Q: What chemical problem does this site on a LuxR family transcriptional regulator from Alphaproteobacteria pose for a 70-residue minibinder?

A: It mixes hydrophobic side chains with arginines across helix, strand and loop, so a binder must cover a greasy surface while accommodating positive charge. All structures and binding outcomes here are computed, not measured.

Q: These are the sequences, and each step changes the template, meaning the best design so far.

Target: MLTDLDSAIFDHAPVGLLYSEDRMIRRFNHRFAALFGYDDAALQGQSLAMLYPSLDEFDHTGQHWTKELSAHGAYVDERIMKRRDGGLFWCRVRGQALDPATPLARAVWSFADLSAERPVLALSRRERQVGMLLVEGLTAKEIARRLEISPRTVHVHKNRLMTRFGVRNSLELVRCLTSMPS

Starting binder: MSDPDDRRRYIAIFLRLAYEELDEFERNPGRMTPEERREQLKSIMEFFALIRRGAGDDDAFRELARALAR

Predicted complex (target, then binder):
């Protein structure tokens, strides 16, 4: 159905583009693959879940996208996502359903890298995980459960984050982590 | 995607998403090395050149491209 020109325009768009069916990757351009650090063969037919820090985040976000795309047809969100190498980064995600009555059945997405404006600093793997879940609004107990570690360990990582960002409490830490322009 | 209406919706959507990000980039270009800036500019020029070619070859595509450029 798509012409060679349609494909070229999609492929040369100056933004990462992706087409999905039931949250499975069906088509994407080079900018999308490069943004997330995948070669093209690794992406075809895979679940969008691979772009999220966890399956819980993927499931939660899917419920939210379903709600917003059903109600409005299109939606934009800024969130931490995961590259192939495990690196976390802030990303602006725009999504639009081909048919709002079945919002995730066929959808087009764009992805913009916000890491230059909102760095997720060179943190340990656990520090990145804890920081991301704090931004999502989880309590230490919820974070501990999600990451399968003790709440004491969560506080250790949270304290390390506070030291790295030079802040005194969790509220300042969350504000610091979300202080990028939006 | 064999339905002509589905093709039209798909193209309109990805053009809109691309245009929205270009508008955002113009307002908030962020930090780019000179090399990154050159590559981004090259990509934008190629994108518009392909859109202009589509508009020249197809009246329906020209009308779509013009509507999105507003």
């Amino acid at each position: 159905m798509l012409t060679d020109l349609d494909s070229a325009i999609f492929d040369h768009a100056p933004v990462g583009l992706l087409y999905s069916e039931d949250r499975m990757i069906r088509r994407f351009n080079h900018r999308f693959a490069a943004l997330f650090g995948y070669d093209d063969a690794a992406l075809q037919g895979q679940s969008l879940a691979m772009l999220y820090p966890s399956l819980d985040e993927f499931d939660h976000t899917g419920q939210h996208w379903t709600k917003e795309l059903s109600a409005h047809g299109a939606y934009v969100d800024e969130r931490i996502m995961k590259r192939r190498d495990g690196g976390l980064f802030w990303c602006r995600v725009r999504g639009q359903a081909l048919d709002p009555a079945t919002p995730l059945a066929r959808a087009v997405w764009s992805f913009a890298d916000l890491s230059a404006e909102r760095p997720v600093l060179a943190l340990s793997r656990r520090e990145r995980q804890v920081g991301m879940l704090l931004v999502e609004g989880l309590t230490a107990k919820e974070i501990a459960r999600r990451l399968e570690i003790s709440p004491r360990t969560v506080h250790v990582h949270k304290n390390r984050l506070m030291t790295r960002f030079g802040v005194r409490n969790s509220l300042e830490l969350v504000r610091c982590l979300t202080s990028m322009p939006s | 995607m064999s339905d002509p209406d589905d093709r039209r919706r798909y193209i309109a959507i990805f053009l809109r998403l691309a245009y929205e990000e270009l508008d955002e980039f113009e307002r908030n270009p962020g930090r780019m090395t000179p090399e990154e800036r050159r590559e981004q500019l090259k990509s934008i020029m190629e994108f518009f050149a392909l859109i202009r070619r589509g508009a020249g070859d197809d009246d329906a595509f020209r009308e779509l491209a013009r509507a999105l450029a507003r």

How does changing binder leucine 50 to alanine affect recognition of the target?

A: Predicted recognition suffers. Leu50, in helix 2, packs against target Ala8, Ile9 and His12. Alanine keeps Ala8 and His12 but loses Ile9, as does binder Phe14. Helix 1 makes some new contacts, which apparently do not compensate. The template stays.

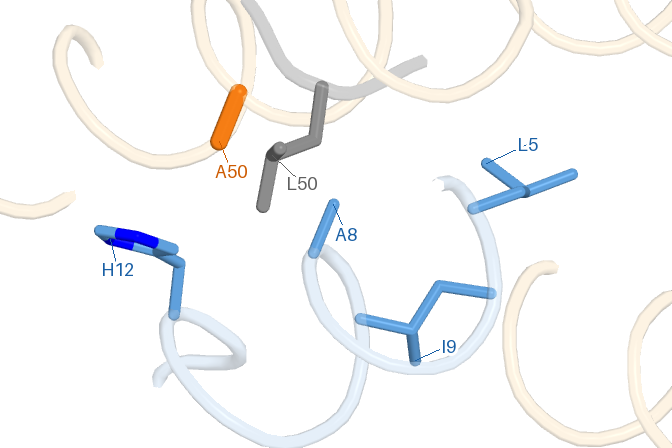
Leucine 50 to alanine near target Leu5, Ala8, Ile9 and His12, with the old side chain gray, the new one orange and target residues blue. In every panel, a dashed line is a polar contact in that particular model; the text follows the consensus of the predictions, so the two can differ.

Q: Does the phenylalanine 47 to leucine variant gain or lose affinity?

A: It loses a great deal of predicted affinity and is dropped. The helix 2 ring lies against target Ile9, Ala13 and Pro14; with leucine, no reliable binding arrangement emerges. This patch may need a broad, flat partner.

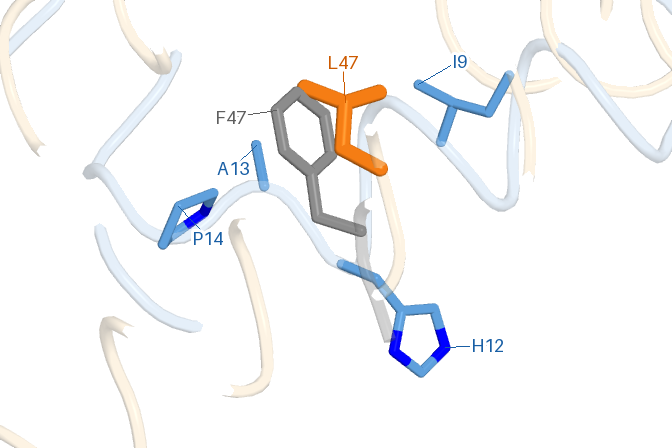
Phenylalanine 47 to leucine, overlaid on the template's pose, near target Ile9, His12, Ala13 and Pro14.

Q: Is alanine 18 to glutamate affinity-enhancing, affinity-reducing or neutral?

A: Strongly affinity-reducing, by prediction. Ala18, in helix 1, only grazes target Ala13 and Val15, and the variant cannot be placed with confidence. Burying a carboxylate among those nonpolar groups is probably costly. Alanine stays.

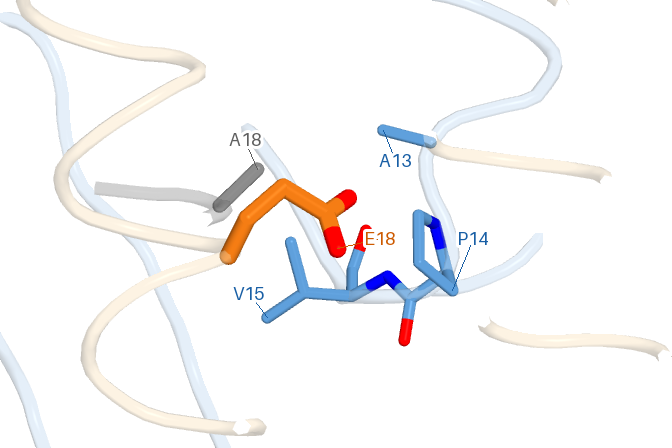
Alanine 18 to glutamate, overlaid on the template's pose, near target Ala13, Pro14 and Val15.

Q: Would glutamate 20 to proline be worth keeping?

A: No, predicted binding declines steeply. Glu20 packs and forms a salt bridge with target Arg94, whereas the variant finds no convincing pose. Proline lacks a backbone amide hydrogen and likely distorts helix 1, which carries most of the interface.

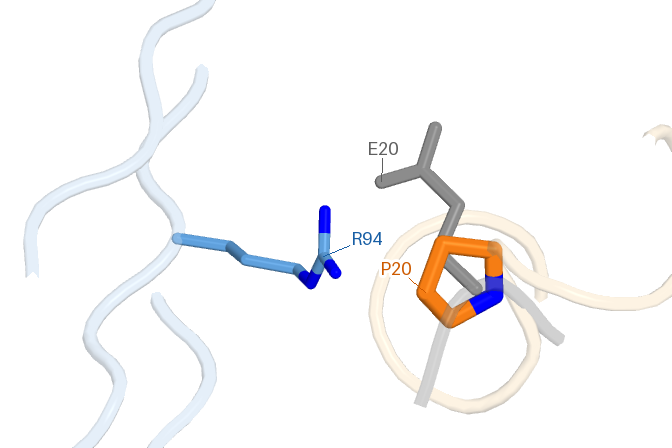
Glutamate 20 to proline beside target Arg94.

Q: Might glutamate 24 to lysine bind more poorly?

A: Yes, far poorer binding is expected. Glu24, further along helix 1, packs and pairs with target Arg92. Lysine presumably turns that attraction into repulsion, and the complex becomes uncertain. The template is unchanged.

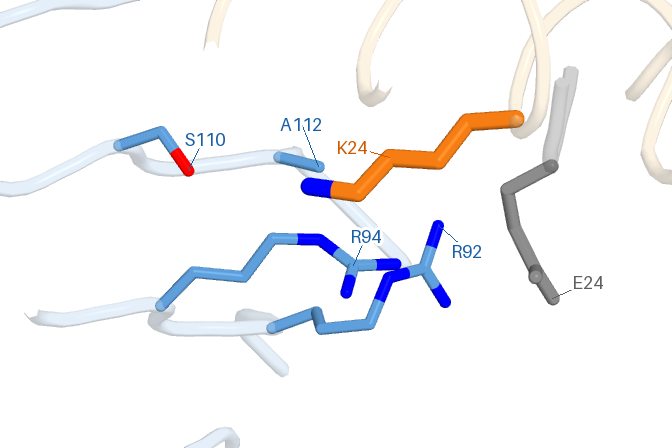
Glutamate 24 to lysine, overlaid on the template's pose, near target Arg92, Arg94, Ser110 and Ala112.

Q: What happens to recognition with leucine 17 to isoleucine, phenylalanine 47 to alanine and phenylalanine 61 to leucine together?

A: Predicted recognition suffers badly, with no dependable pose, so all are discarded. Binder Leu17 ordinarily rests on target Arg94, Val108, Trp109 and Ser110, and Phe61, in helix 3, on Ile9. Losing the Phe47 ring is a plausible cause, but this step cannot separate the substitutions.

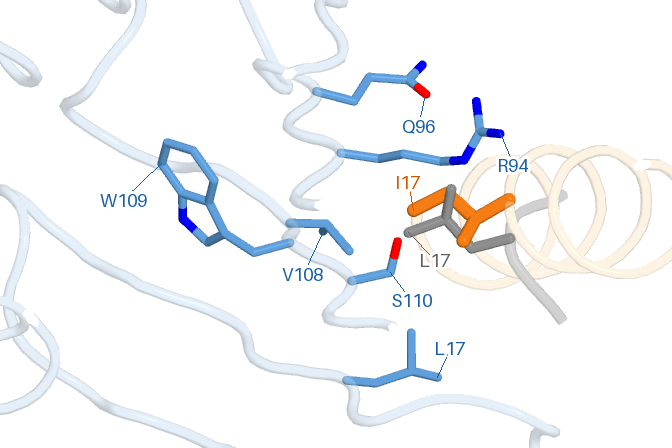
Binder leucine 17 to isoleucine near target Leu17, Arg94, Gln96, Val108, Trp109 and Ser110.

Q: Is affinity gained or lost with arginine 7 to asparagine, arginine 31 to serine and phenylalanine 47 to methionine?

A: Much predicted affinity is lost, and none is kept. In the template, Arg7 pairs with target Asp6, while Arg31, in a loop, brushes target Ala116. The variant has no trustworthy placement. Flexible methionine may substitute poorly for a rigid ring, though the missing salt bridge could also matter.

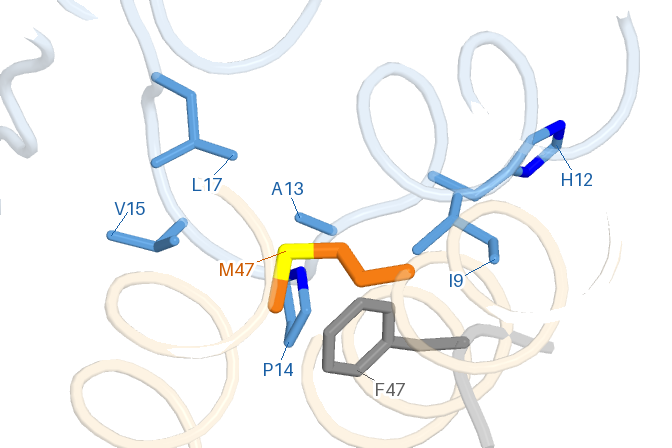
Phenylalanine 47 to methionine, overlaid on the template's pose, near target Ile9, His12, Ala13, Pro14, Val15 and Leu17.

Q: How would you categorise serine 2 to tyrosine, alanine 18 to isoleucine and glutamate 24 to tyrosine combined?

A: Affinity-reducing in the prediction, so the template stands. Ser2 skims target Met1, while Tyr2 finds no lasting partner. Ile18 packs against target Ala13 and Leu17, and Tyr24 still lies on Arg92 but cannot form the salt bridge. The binder shifts, with its Tyr10 leaving target Leu2 and Phe10. Either added bulk or lost charge could be responsible.

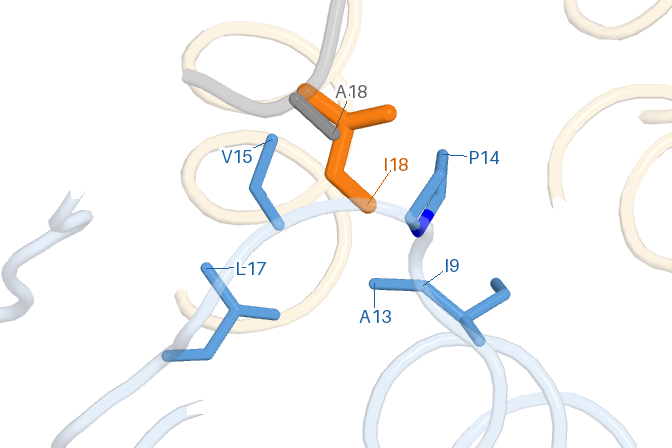
Alanine 18 to isoleucine near target Ile9, Ala13, Pro14, Val15 and Leu17.

Q: Is glutamate 21 to leucine worth adopting?

A: Yes, predicted binding improves, and this becomes the template. Glu21, in helix 1, forms salt bridges with target Arg92 and Arg94 but also lies against Val15 and Ala112. Leucine gives up the bridges and packs on Pro14 and Val15. Covering that nonpolar loop seems worth more than the charge pairs, perhaps because a partly buried glutamate must shed water. Some contacts near the binder's N-terminus disappear, while its Ile13 gains a backbone hydrogen bond to target Gln96.

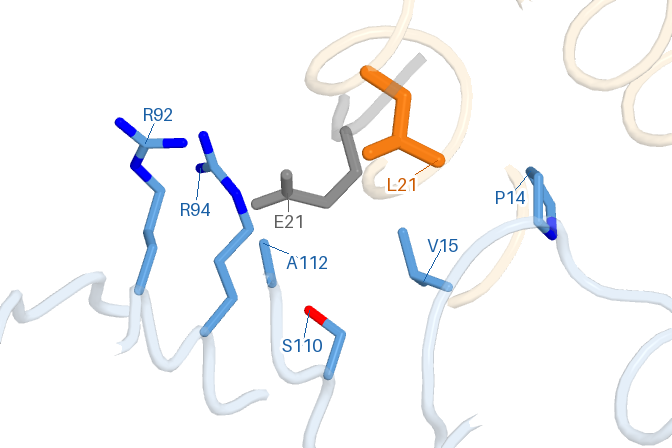
Glutamate 21 to leucine near target Pro14, Val15, Arg92, Arg94, Ser110 and Ala112.

Q: Might arginine 9 to leucine, phenylalanine 14 to leucine and leucine 21 to phenylalanine together weaken binding?

A: Yes, much weaker binding is expected, and they are set aside. Arg9, although near the like charge of target Arg106, packs on Leu98 and hydrogen-bonds to its backbone; leucine hardly reaches it. Leu14 keeps target Ile9 but loses Phe10. Phe21 has the same partners as Leu21, so suspicion falls on the other substitutions, without proof.

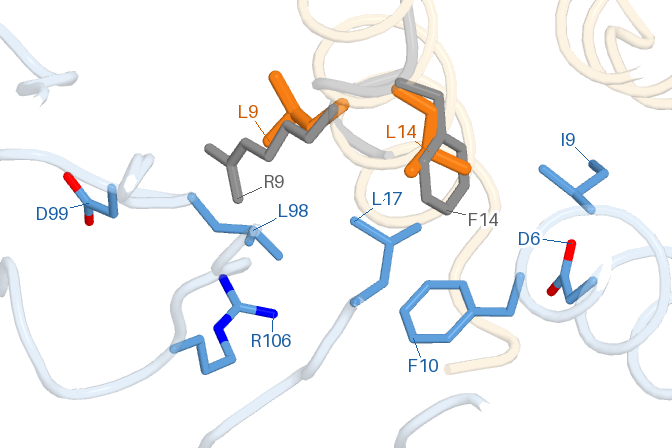
Phenylalanine 14 to leucine and arginine 9 to leucine near target Asp6, Ile9, Phe10, Leu17, Leu98, Asp99 and Arg106.

Q: Help me understand the effect of isoleucine 13 to histidine on recognition.

A: Modelled recognition suffers severely. Ile13 packs against target Gln96, Leu98 and Val108. Histidine loses Leu98 and the backbone hydrogen bond to Gln96, and binder Arg16 lets go of Gln96 too. A polar ring seems ill-suited to this largely aliphatic surface, so isoleucine stays.

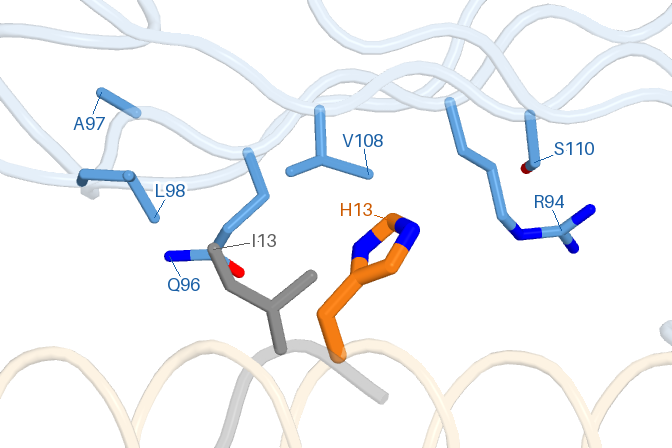
Isoleucine 13 to histidine near target Arg94, Gln96, Ala97, Leu98, Val108 and Ser110.

Q: With Leu21 now in the template, does phenylalanine 47 to leucine gain or lose affinity?

A: It loses predicted affinity and is not retained. This time there is a pose to examine: leucine merely skims target Ile9 and Pro14 and misses Ala13. That supports the idea that the ring's breadth matters.

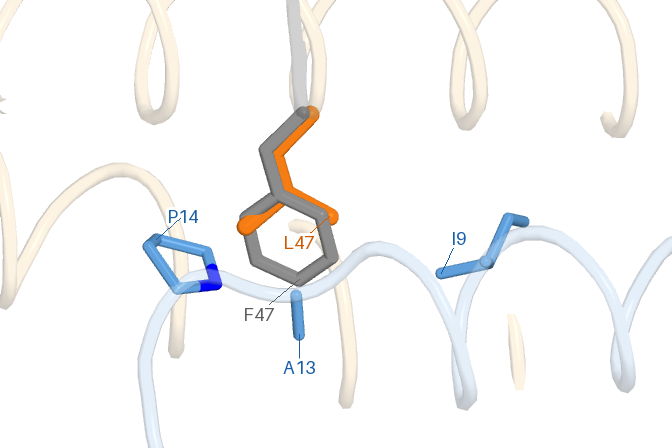
Phenylalanine 47 to leucine near target Ile9, Ala13 and Pro14.

Q: Categorise isoleucine 11 to leucine, glutamate 20 to alanine and lysine 42 to arginine as a set.

A: Affinity-enhancing, as predicted, and all enter the template. Position 11 stays marginal, and position 42 has no steady target partner before or after. Ala20 still packs on target Arg94 without a salt bridge, and binder Phe14 regains contact with target Leu17. Alanine favors helices, which may help, but the contacts do not show which substitution deserves credit. They do suggest that proline's trouble at position 20 lies in the backbone rather than the lost charge.

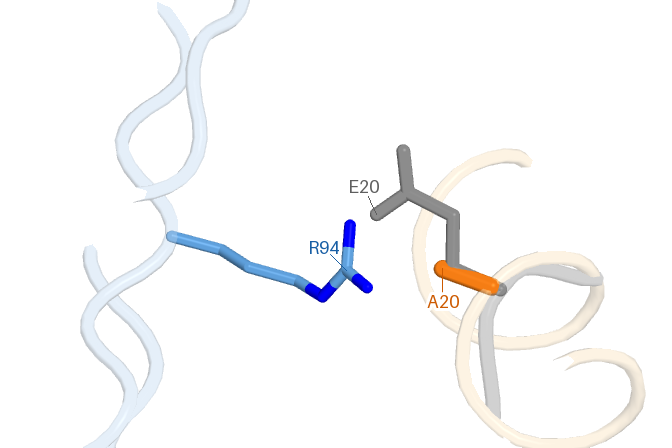
Glutamate 20 to alanine beside target Arg94.

Q: Would arginine 9 to tryptophan, tyrosine 10 to valine and leucine 50 to tryptophan be worth keeping?

A: No, predicted binding falls sharply. Tyr10 spans target Tyr19, Leu98 and Val108, whereas valine only brushes Leu98. Trp9 also makes scant contact with Leu98, where arginine packs. Trp50 reaches target Phe10 as well as Ile9. The thinner coverage of the target's strands may explain the loss, though no single substitution is isolated.

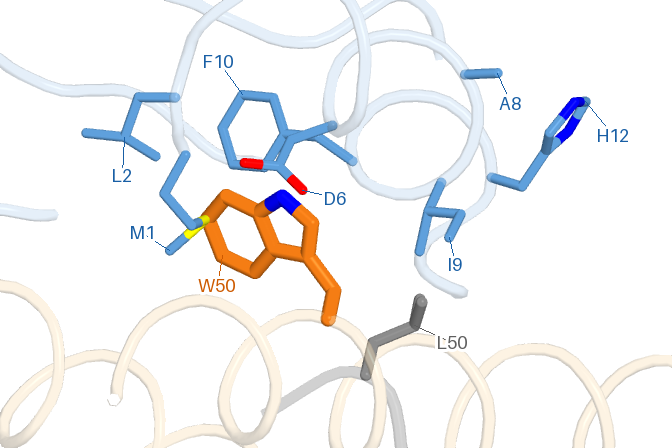
Leucine 50 to tryptophan near target Met1, Leu2, Asp6, Ala8, Ile9, Phe10 and His12.

Q: Should alanine 65 to leucine bind more poorly?

A: No, predicted binding is similar. This helix 3 position makes no sustained contact with the target either way, so extra bulk has little to act on. The template keeps alanine.

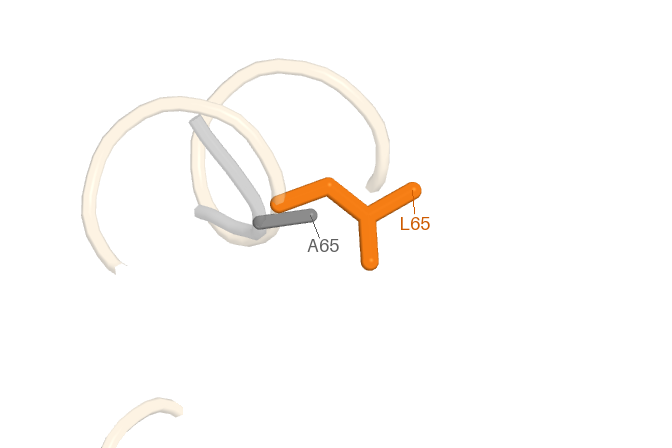
Alanine 65 to leucine, with no target residue close enough to draw.

Q: What does glycine 54 to lysine do for recognition?

A: Predicted recognition looks essentially the same, so glycine stays. Gly54, in helix 2, hardly meets target Ile9. Lysine packs on Ile9 and Asp6 and forms a salt bridge with the latter. The contacts do not explain the lack of benefit, though immobilising a flexible lysine may offset the gain.

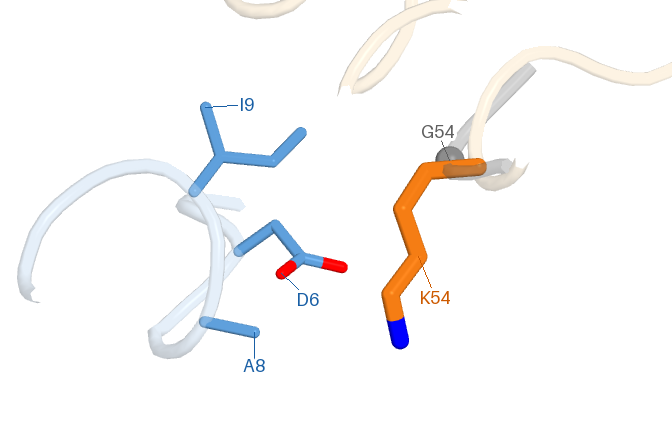
Glycine 54 to lysine near target Asp6, Ala8 and Ile9.

Q: On the current template, does leucine 50 to alanine gain or lose affinity?

A: It loses predicted affinity heavily, and leucine is retained. Leu50 now packs only on target Ile9, which alanine scarcely reaches. As in the starting design, side-chain length appears necessary to cover that residue.

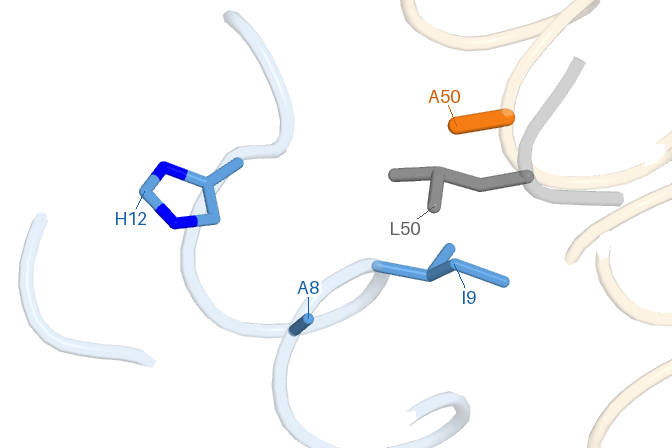
Leucine 50 to alanine near target Ala8, Ile9 and His12.

Q: Which design is best overall?

A: The one carrying isoleucine 11 to leucine, glutamate 20 to alanine, glutamate 21 to leucine and lysine 42 to arginine. It is predicted to bind far better than the start, with a confidently modelled interface.

Final binder: MSDPDDRRRYLAIFLRLAYALLDEFERNPGRMTPEERREQLRSIMEFFALIRRGAGDDDAFRELARALAR

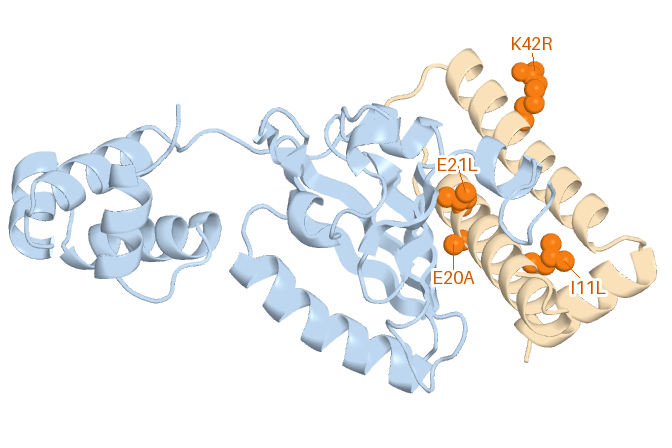
The whole final complex, with the target pale blue, the binder pale orange and side chains that differ from the start as orange spheres.

Q: What does this target want from a binder?

A: The predictions favor a hydrophobic face on an unbroken helix 1. Binder Ile13 covers target Gln96, Leu98 and Val108, and Leu21 suits Pro14 and Val15 better than glutamate does. Tyr10 spreads over the target's strands, and Phe14 over its Ile9, Phe10 and Leu17, although neither is tested alone. From helix 2, the predictions favor an aromatic ring at 47, against target Ile9, Ala13 and Pro14, and leucine's reach at 50.

Polar contacts frame this face: binder Glu24 with target Arg92 and Arg94, binder Asp6 with Arg106, and binder Arg16 with Gln96. Salt bridges are not automatically valuable, since positions 20 and 21 manage without them and one at 54 brings no clear gain. The predictions argue against histidine at 13, glutamate at 18, proline at 20, lysine at 24, and shrinking the side chains at 47 or 50.